The target is the arsenical resistance operon repressor from Bacillales, a regulator of arsenic resistance genes. The site is largely helical, with hydrophobic side chains bordered by charged ones, and the binder is a 118-residue nanobody.

Target sequence: MNGMKPVEIFKALGNDTRLQILEWLKDPEKHFSPQPEEVSDFQQAGVCVTQFHKKLNVTQSTASQHLTILLRAGLVTAKRHGRWTYYKRNEEAFHQLKGMIEHDV

Starting nanobody: EVQLVESGGGLVQPGRSLTLSCAASGFTKGILIMGWYRQAPGKQRELVAAIMFDSIYIADSVKGRFTISRDNAKNSIYLQMNSLRPEDTALYYCAAVSARGDLFHLYWGQGTQVTVSS

In silico complex, binder last:
Amino acid sequence: MNGMKPVEIFKALGNDTRLQILEWLKDPEKHFSPQPEEVSDFQQAGVCVTQFHKKLNVTQSTASQHLTILLRAGLVTAKRHGRWTYYKRNEEAFHQLKGMIEHDV
Amino acid sequence: EVQLVESGGGLVQPGRSLTLSCAASGFTKGILIMGWYRQAPGKQRELVAAIMFDSIYIADSVKGRFTISRDNAKNSIYLQMNSLRPEDTALYYCAAVSARGDLFHLYWGQGTQVTVSS
């Protein structure tokens, strides 16, 4: 968390689409289609990059841009499995952000 | 009941200054980020400046000309806009990111128009 840059956090959280992505990643089983057996556990594997452009109804390039912004801010983590990248919400990062609010206004 | 109310917009000549203000009310939890976005006709809304605790962001396009500040007593933020250019003409929105349950949400004001022309 201490390596997170405020400018990246500002950019990441200041967009309704990216906030929606983060909401979906809070409970991915509720929001995303089942994945192949090797990556079927969202808590372990994350959500495949290809699911986001479908759900957002945008191009894969546009969805990847949103995910890259979230990744640079440290709000998601990414893992590669085969030829695809999978994303999870970075729960440690959100714990730290909530702690900052509780200490300040 | 969450409200962000902007003021201070107007018509000014190039090279002049304006100060925008935004008063926040109705937030039951602390605000993580407050900031200013702008949207010119036919263009995408862009982040201009933001403040998160003691950290400040200013967009490269306005760095050196715009500054952001906070007055906690009035629960308000300000955008000081100096050396205004016609390219700064836009609808300026106050925005805030705050907690809502276990998630964060982005709140918007109604906007205040800034027009820079001769």

All structures and outcomes here are computed predictions, not experimental results. Numbering is sequential along each chain and follows no antibody scheme. Mutations are always in the binder, and each step is compared with the working design, the best one so far.

## Step 1: Position 106

Q: Binder Leu106, in CDR3, rests against target Gly14 and Asn15. Would the p.Leu106Tyr variant be a stronger or weaker candidate for binding?

A: Weaker, the prediction suggests, so leucine stays. Tyrosine touches target Leu13, Gly14 and Leu19 but leaves Asn15; its rigid ring may fit less comfortably.

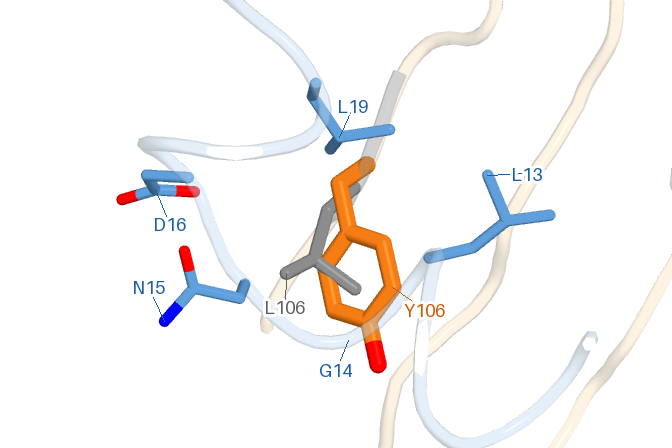
Close-up of p.Leu106Tyr, with the old side chain gray, the new one orange, and target residues including Leu13, Gly14 and Leu19 blue. These views use one predicted model apiece and draw its polar contacts as dashes; the text counts only contacts that most of the models share.

## Step 2: Positions 32 and 106

Q: Binder Leu32, in CDR1, meets target Leu97 and Ile101, while Leu106 meets target Gly14 and Asn15. Does p.Leu32Tyr with p.Leu106Ile make a stronger or weaker binder?

A: Far weaker, as modelled, and the pair is dropped. No reliable bound arrangement emerges, so contacts cannot explain the loss.

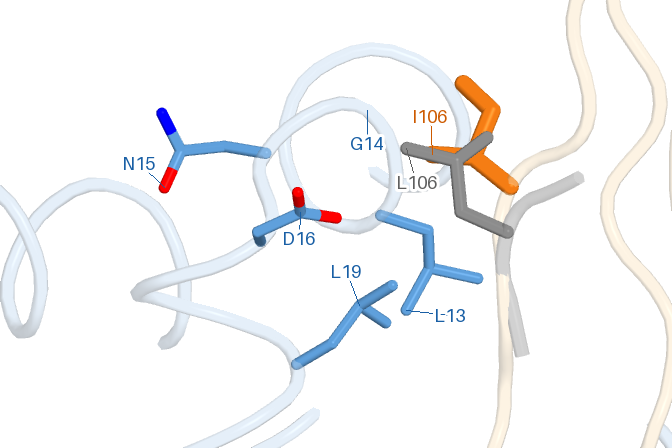
The p.Leu106Ile mutation beside target Gly14 and Asn15.

## Step 3: Position 53

Q: Binder Phe53, in CDR2, lies against target Met100 and Asp104. What effect does p.Phe53Arg have on binding?

A: Neutral: predicted binding is about the same, and phenylalanine stays. Arginine keeps the contact with target Met100, so its long hydrocarbon stem may partly stand in for the ring.

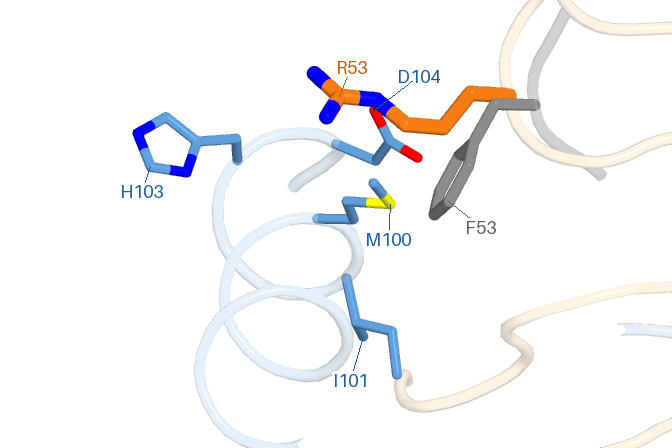
The p.Phe53Arg mutation with target Met100 and Asp104.

## Step 4: Position 105

Q: Binder His105, in CDR3, only grazes target Leu19. Does p.His105Phe reduce affinity?

A: Yes, computed affinity falls, so histidine remains. Phenylalanine finds no lasting contact and the binder shifts, with its Met52 and Tyr57 leaving target Phe10 and its Leu103 leaving target Lys26. Histidine may help position the binder indirectly.

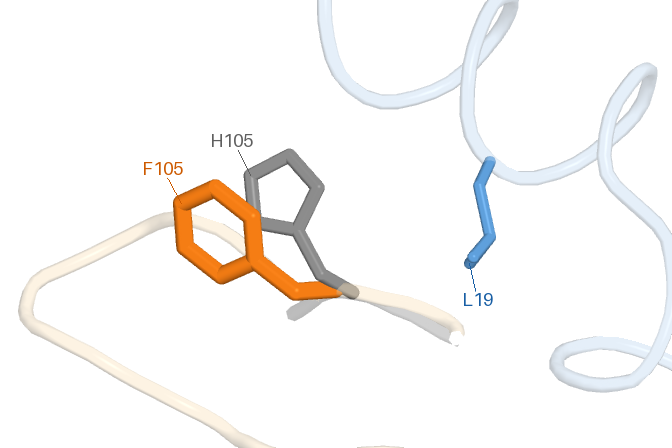
The p.His105Phe mutation with target Leu19.

## Step 5: Positions 32 and 50

Q: Binder Leu32 touches target Leu97 and Ile101, and Ala50 in CDR2 touches target Phe10. Is a variant with p.Leu32Val and p.Ala50Trp predicted to bind more strongly?

A: No, it is predicted to bind far more weakly and is discarded. The binder cannot be placed with confidence. Tryptophan might crowd target Phe10, but the shorter valine could also contribute.

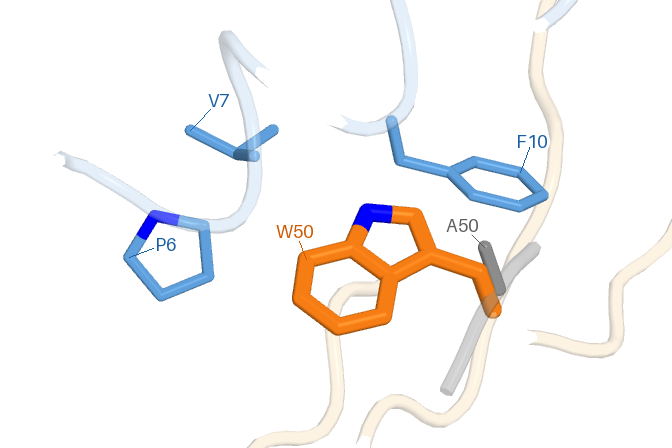
The p.Ala50Trp mutation with target Pro6, Val7 and Phe10.

## Step 6: Position 57

Q: Binder Tyr57, in CDR2, covers target Val7 and Phe10. Would p.Tyr57Ile give a stronger or weaker candidate?

A: Weaker, by prediction, so tyrosine is kept. Isoleucine touches the same residues, although binder Phe104 loses target Ile101. The local contacts leave the decline unexplained.

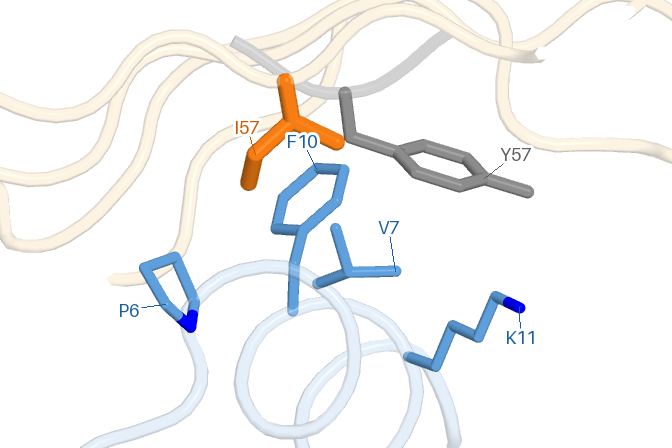
The p.Tyr57Ile mutation beside target Val7 and Phe10.

## Step 7: Positions 99 and 101

Q: In CDR3, Ala99 has no consistent contact and Gly101 just brushes target Lys98. With p.Ala99Leu and p.Gly101Asp, is the binder stronger or weaker than the working design?

A: Far stronger, as predicted here, and both mutations are carried forward. Leu99 nestles against target Phe94, Leu97, Lys98 and Ile101, while binder Asp101 makes a backbone hydrogen bond to target Lys26. Binder Phe104 trades target Ile101 for Leu19 and Leu22. Filling unused hydrophobic space plausibly helps, though neither mutation is tested alone.

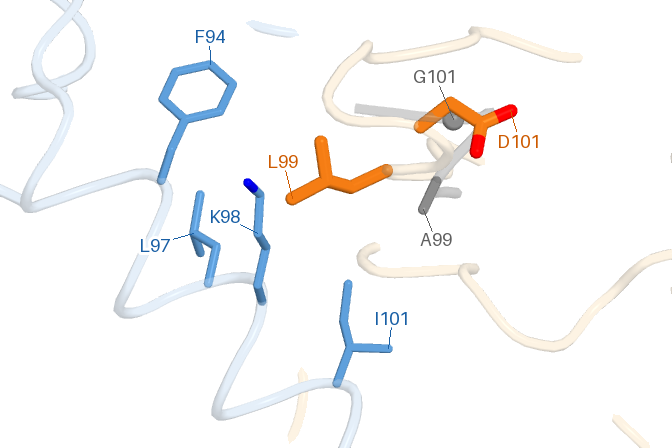
The p.Ala99Leu and p.Gly101Asp mutations with target Phe94, Leu97, Lys98 and Ile101.

## Step 8: Position 30

Q: Binder Gly30, in CDR1, scarcely reaches target Ile101. How does p.Gly30Ser affect binding?

A: Favourably: modelled binding improves, and serine joins the working design. It too only skims target Ile101, so contacts do not explain the gain. Replacing a flexible glycine may steady the loop.

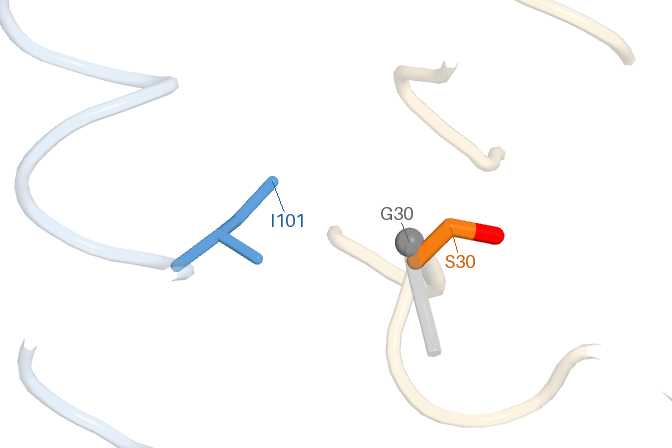
The p.Gly30Ser mutation with target Ile101.

## Step 9: Positions 53 and 104

Q: Binder Phe53 touches target Met100, Ile101 and Asp104, and Phe104 in CDR3 sits among target Leu13, Leu19, Leu22, Leu75, Phe94 and Leu97. Do p.Phe53Leu and p.Phe104Ile together reduce affinity?

A: Yes, predicted affinity drops sharply, and both rings stay. Leu53 keeps only target Met100, while Ile104 loses target Leu22, Leu75 and Leu97. The smaller side chains probably leave hydrophobic space unfilled.

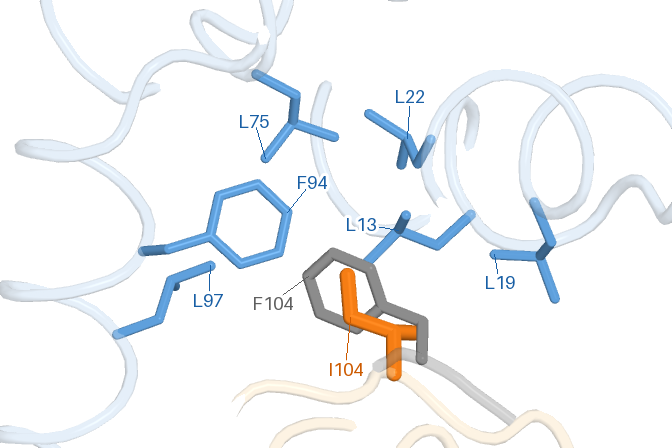
The p.Phe104Ile mutation among target Leu13, Leu19, Leu22 and Phe94.

## Step 10: Position 57 again

Q: Binder Tyr57 still contacts target Val7 and Phe10. Is p.Tyr57Ile predicted to strengthen binding in the current working design?

A: No, computed binding is again weaker, and tyrosine stays. Isoleucine now touches target Pro6 and Val7, and both it and binder Met52 lose target Phe10. The two attempts suggest that a broad ring suits this surface better than a branched chain.

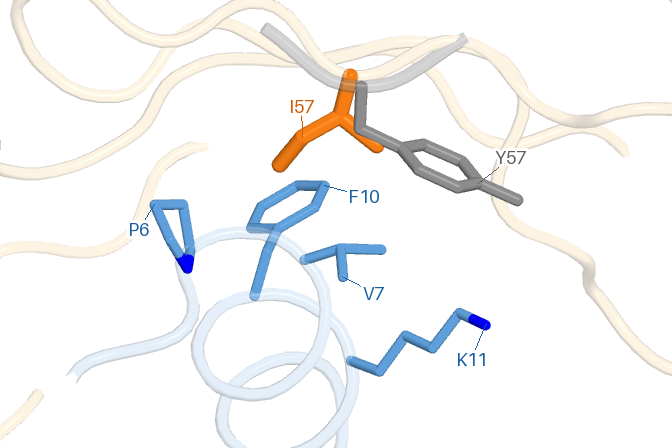
The p.Tyr57Ile mutation with target Pro6, Val7 and Phe10.

## Step 11: Positions 53 and 103

Q: Binder Phe53 meets target Met100, Ile101 and Asp104, and Leu103 in CDR3 lies along target Glu23 and Lys26. Would p.Phe53Thr with p.Leu103Trp give a stronger or weaker candidate?

A: Much weaker, according to the prediction, so neither is kept. Threonine hardly reaches target Met100. Tryptophan adds target Leu22, Arg89 and Phe94, but binder Leu99 loses target Phe94 and Leu97, and binder Asp101 loses its hydrogen bond. The bulky ring may displace its neighbours while threonine gives up packing.

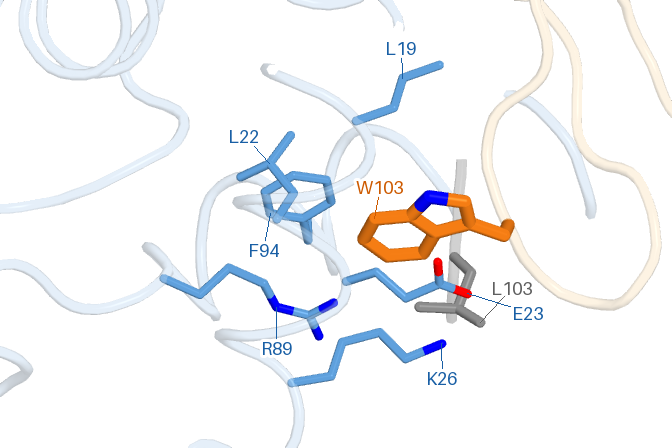
The p.Leu103Trp mutation with target Glu23, Lys26, Arg89 and Phe94.

## Step 12: Positions 102 and 106

Q: Binder Asp102, in CDR3, forms salt bridges with target Arg89 and Lys98 and a backbone hydrogen bond to Arg89, touches target Lys26, and lies near the like-charged target Glu91. Binder Leu106 touches target Gly14. Do p.Asp102Gly and p.Leu106Arg make a stronger or weaker binder?

A: Stronger, as modelled, and both are adopted. Gly102 keeps the backbone bond without the salt bridges. Arg106 lies against target Gly14 and Leu19, hydrogen bonds to the Gly14 backbone and forms a salt bridge with target Asp16. Framework Arg70 also pairs with target Asp104, although binder Asp101 loses its hydrogen bond. The new charge pairs and relief from repulsion may together outweigh the losses.

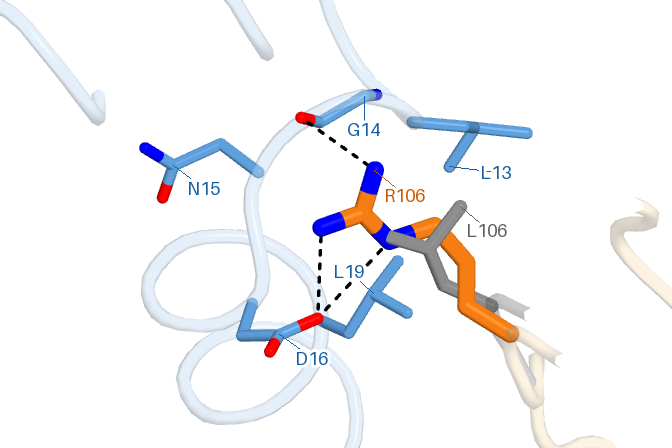
The p.Leu106Arg mutation with target Gly14, Asp16 and Leu19.

## Step 13: Positions 50 and 104

Q: Binder Ala50 touches target Phe10, and binder Phe104 contacts target Leu13, Leu19, Leu22, Phe94 and Leu97. What is the effect of p.Ala50Val with p.Phe104Leu?

A: Unfavourable: predicted binding suffers greatly, and the pair is rejected. Valine still meets target Phe10, but Leu104 retains only target Leu13 and Phe94. An underfilled pocket is a likely cause, though valine may also disturb binder Met52, which loses target Ile9 and Phe10.

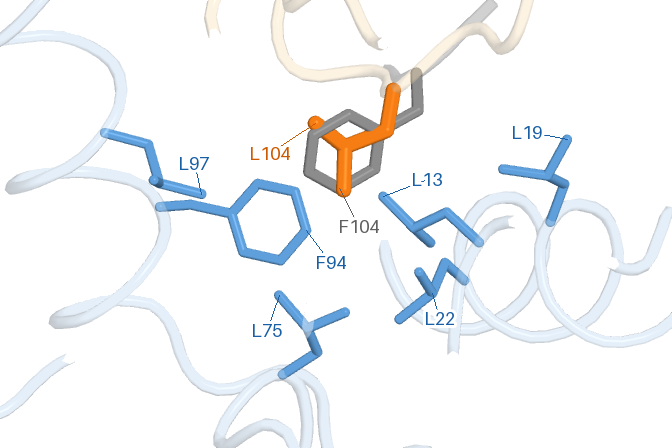
The p.Phe104Leu mutation among target Leu13, Leu19, Leu22 and Phe94.

## Step 14: Positions 55 and 104

Q: Binder Ser55, in CDR2, touches target Pro6 and Phe10, while binder Phe104 occupies the same leucine-rich pocket. Do p.Ser55Asp and p.Phe104Leu reduce affinity?

A: Yes, expected affinity falls steeply, so the working design stands. Aspartate keeps only target Pro6, and leucine reaches just target Leu13, Leu75 and Phe94. Losing the ring again looks costly, but a charge beside a nonpolar surface could share the blame.

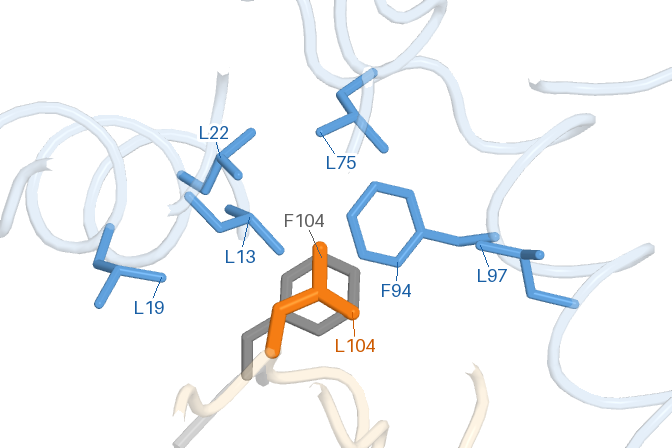
The p.Phe104Leu mutation with target Leu13, Leu75, Phe94 and Leu97.

## Step 15: Position 32

Q: Binder Leu32 leans on target Leu97 and Ile101. Is the p.Leu32Asp variant predicted to bind more strongly?

A: No, modelled binding is far weaker, and leucine stays. Aspartate abandons both partners and sits against the negatively charged target Asp104, whose salt bridge with binder Arg70 disappears. Lost hydrophobic contact and repulsion probably combine.

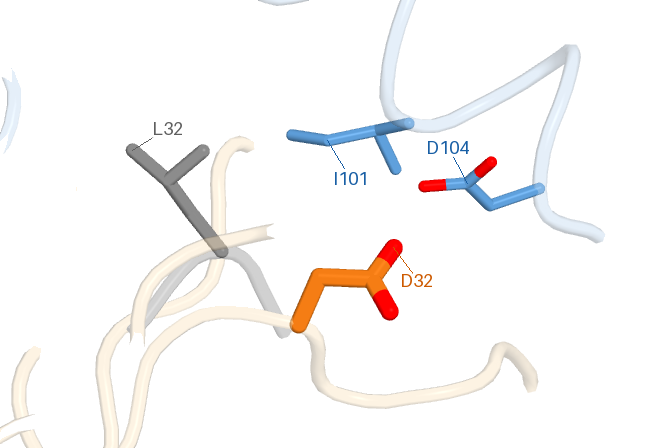
The p.Leu32Asp mutation with target Ile101 and Asp104, the old binder laid onto the new pose.

## Step 16: Positions 55 and 106

Q: Binder Ser55 meets target Pro6 and Phe10, and binder Arg106 engages target Gly14, Asp16 and Leu19. Would p.Ser55Glu with p.Arg106Thr give a stronger or weaker candidate?

A: Weaker, the prediction indicates, and neither is retained. Glutamate touches target Met1 and Pro6. Threonine hydrogen bonds to the backbone of target Leu13 but cannot form the salt bridge. That loss may matter, as may binder Met52 and Tyr57 leaving target Phe10.

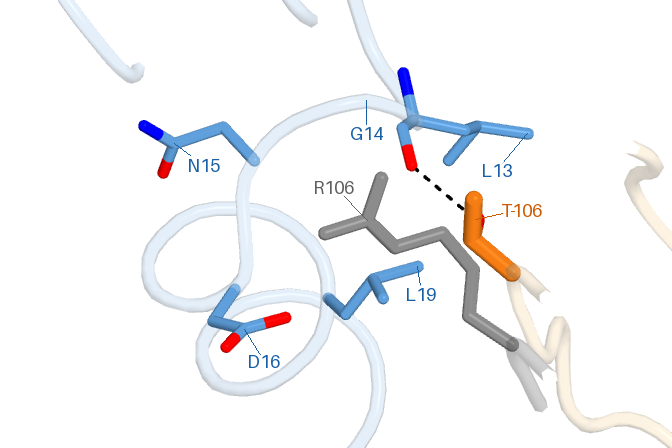
The p.Arg106Thr mutation with target Leu13, Gly14 and Asp16.

## Step 17: Position 103

Q: Binder Leu103 rests along target Glu23 and Lys26. Is the p.Leu103Ile variant a stronger or weaker binder than the working design?

A: Neither; it is predicted to be about on par, and leucine stays. Isoleucine keeps target Glu23 but not Lys26, suggesting that the latter contact contributes little.

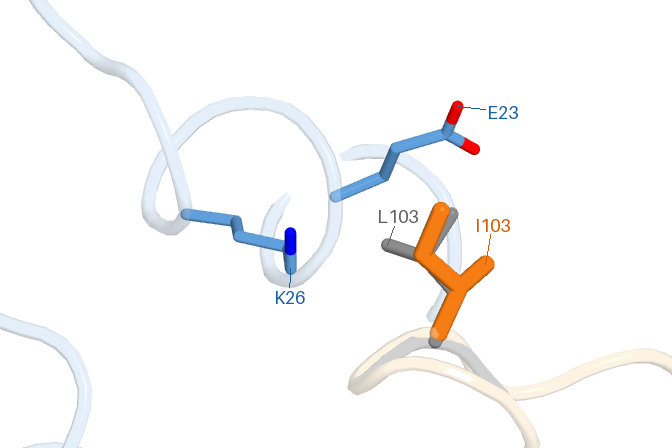
The p.Leu103Ile mutation beside target Glu23 and Lys26.

## What this target wants from a binder

The best design carries p.Gly30Ser, p.Ala99Leu, p.Gly101Asp, p.Asp102Gly and p.Leu106Arg. It is predicted to bind far better than the starting nanobody, with a confidently modelled interface.

Final sequence: EVQLVESGGGLVQPGRSLTLSCAASGFTKSILIMGWYRQAPGKQRELVAAIMFDSIYIADSVKGRFTISRDNAKNSIYLQMNSLRPEDTALYYCAAVSLRDGLFHRYWGQGTQVTVSS

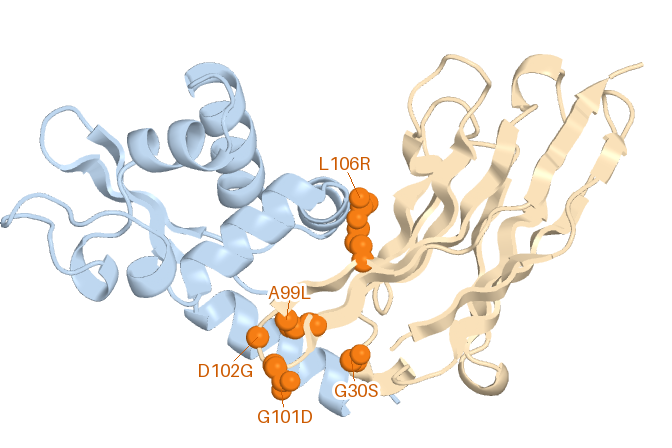
The whole final complex, with the target pale blue, the binder pale orange and side chains that differ from the start as orange spheres.

The predictions favour hydrophobic binder side chains at the centre: Leu32 and Leu99 against target Leu97 and Ile101, and Phe104 in the leucine-rich pocket. Every variant lacking that ring fares far worse, although each carries a second mutation. Around target Phe10, the favoured design has binder Ile33, a small Ala50, Met52, an uncharged Ser55 and an aromatic Tyr57.

At the edges, the predictions favour binder Arg106 facing target Asp16, introduced together with binder Gly102, as well as serine at binder position 30 and histidine over phenylalanine at 105. They tolerate arginine at 53 and isoleucine at 103. They disfavour aspartate at 32 and tyrosine at 106 and, on the evidence of paired mutations only, tryptophan at 50 or 103, acidic residues at 55, and smaller side chains at 53 or 104.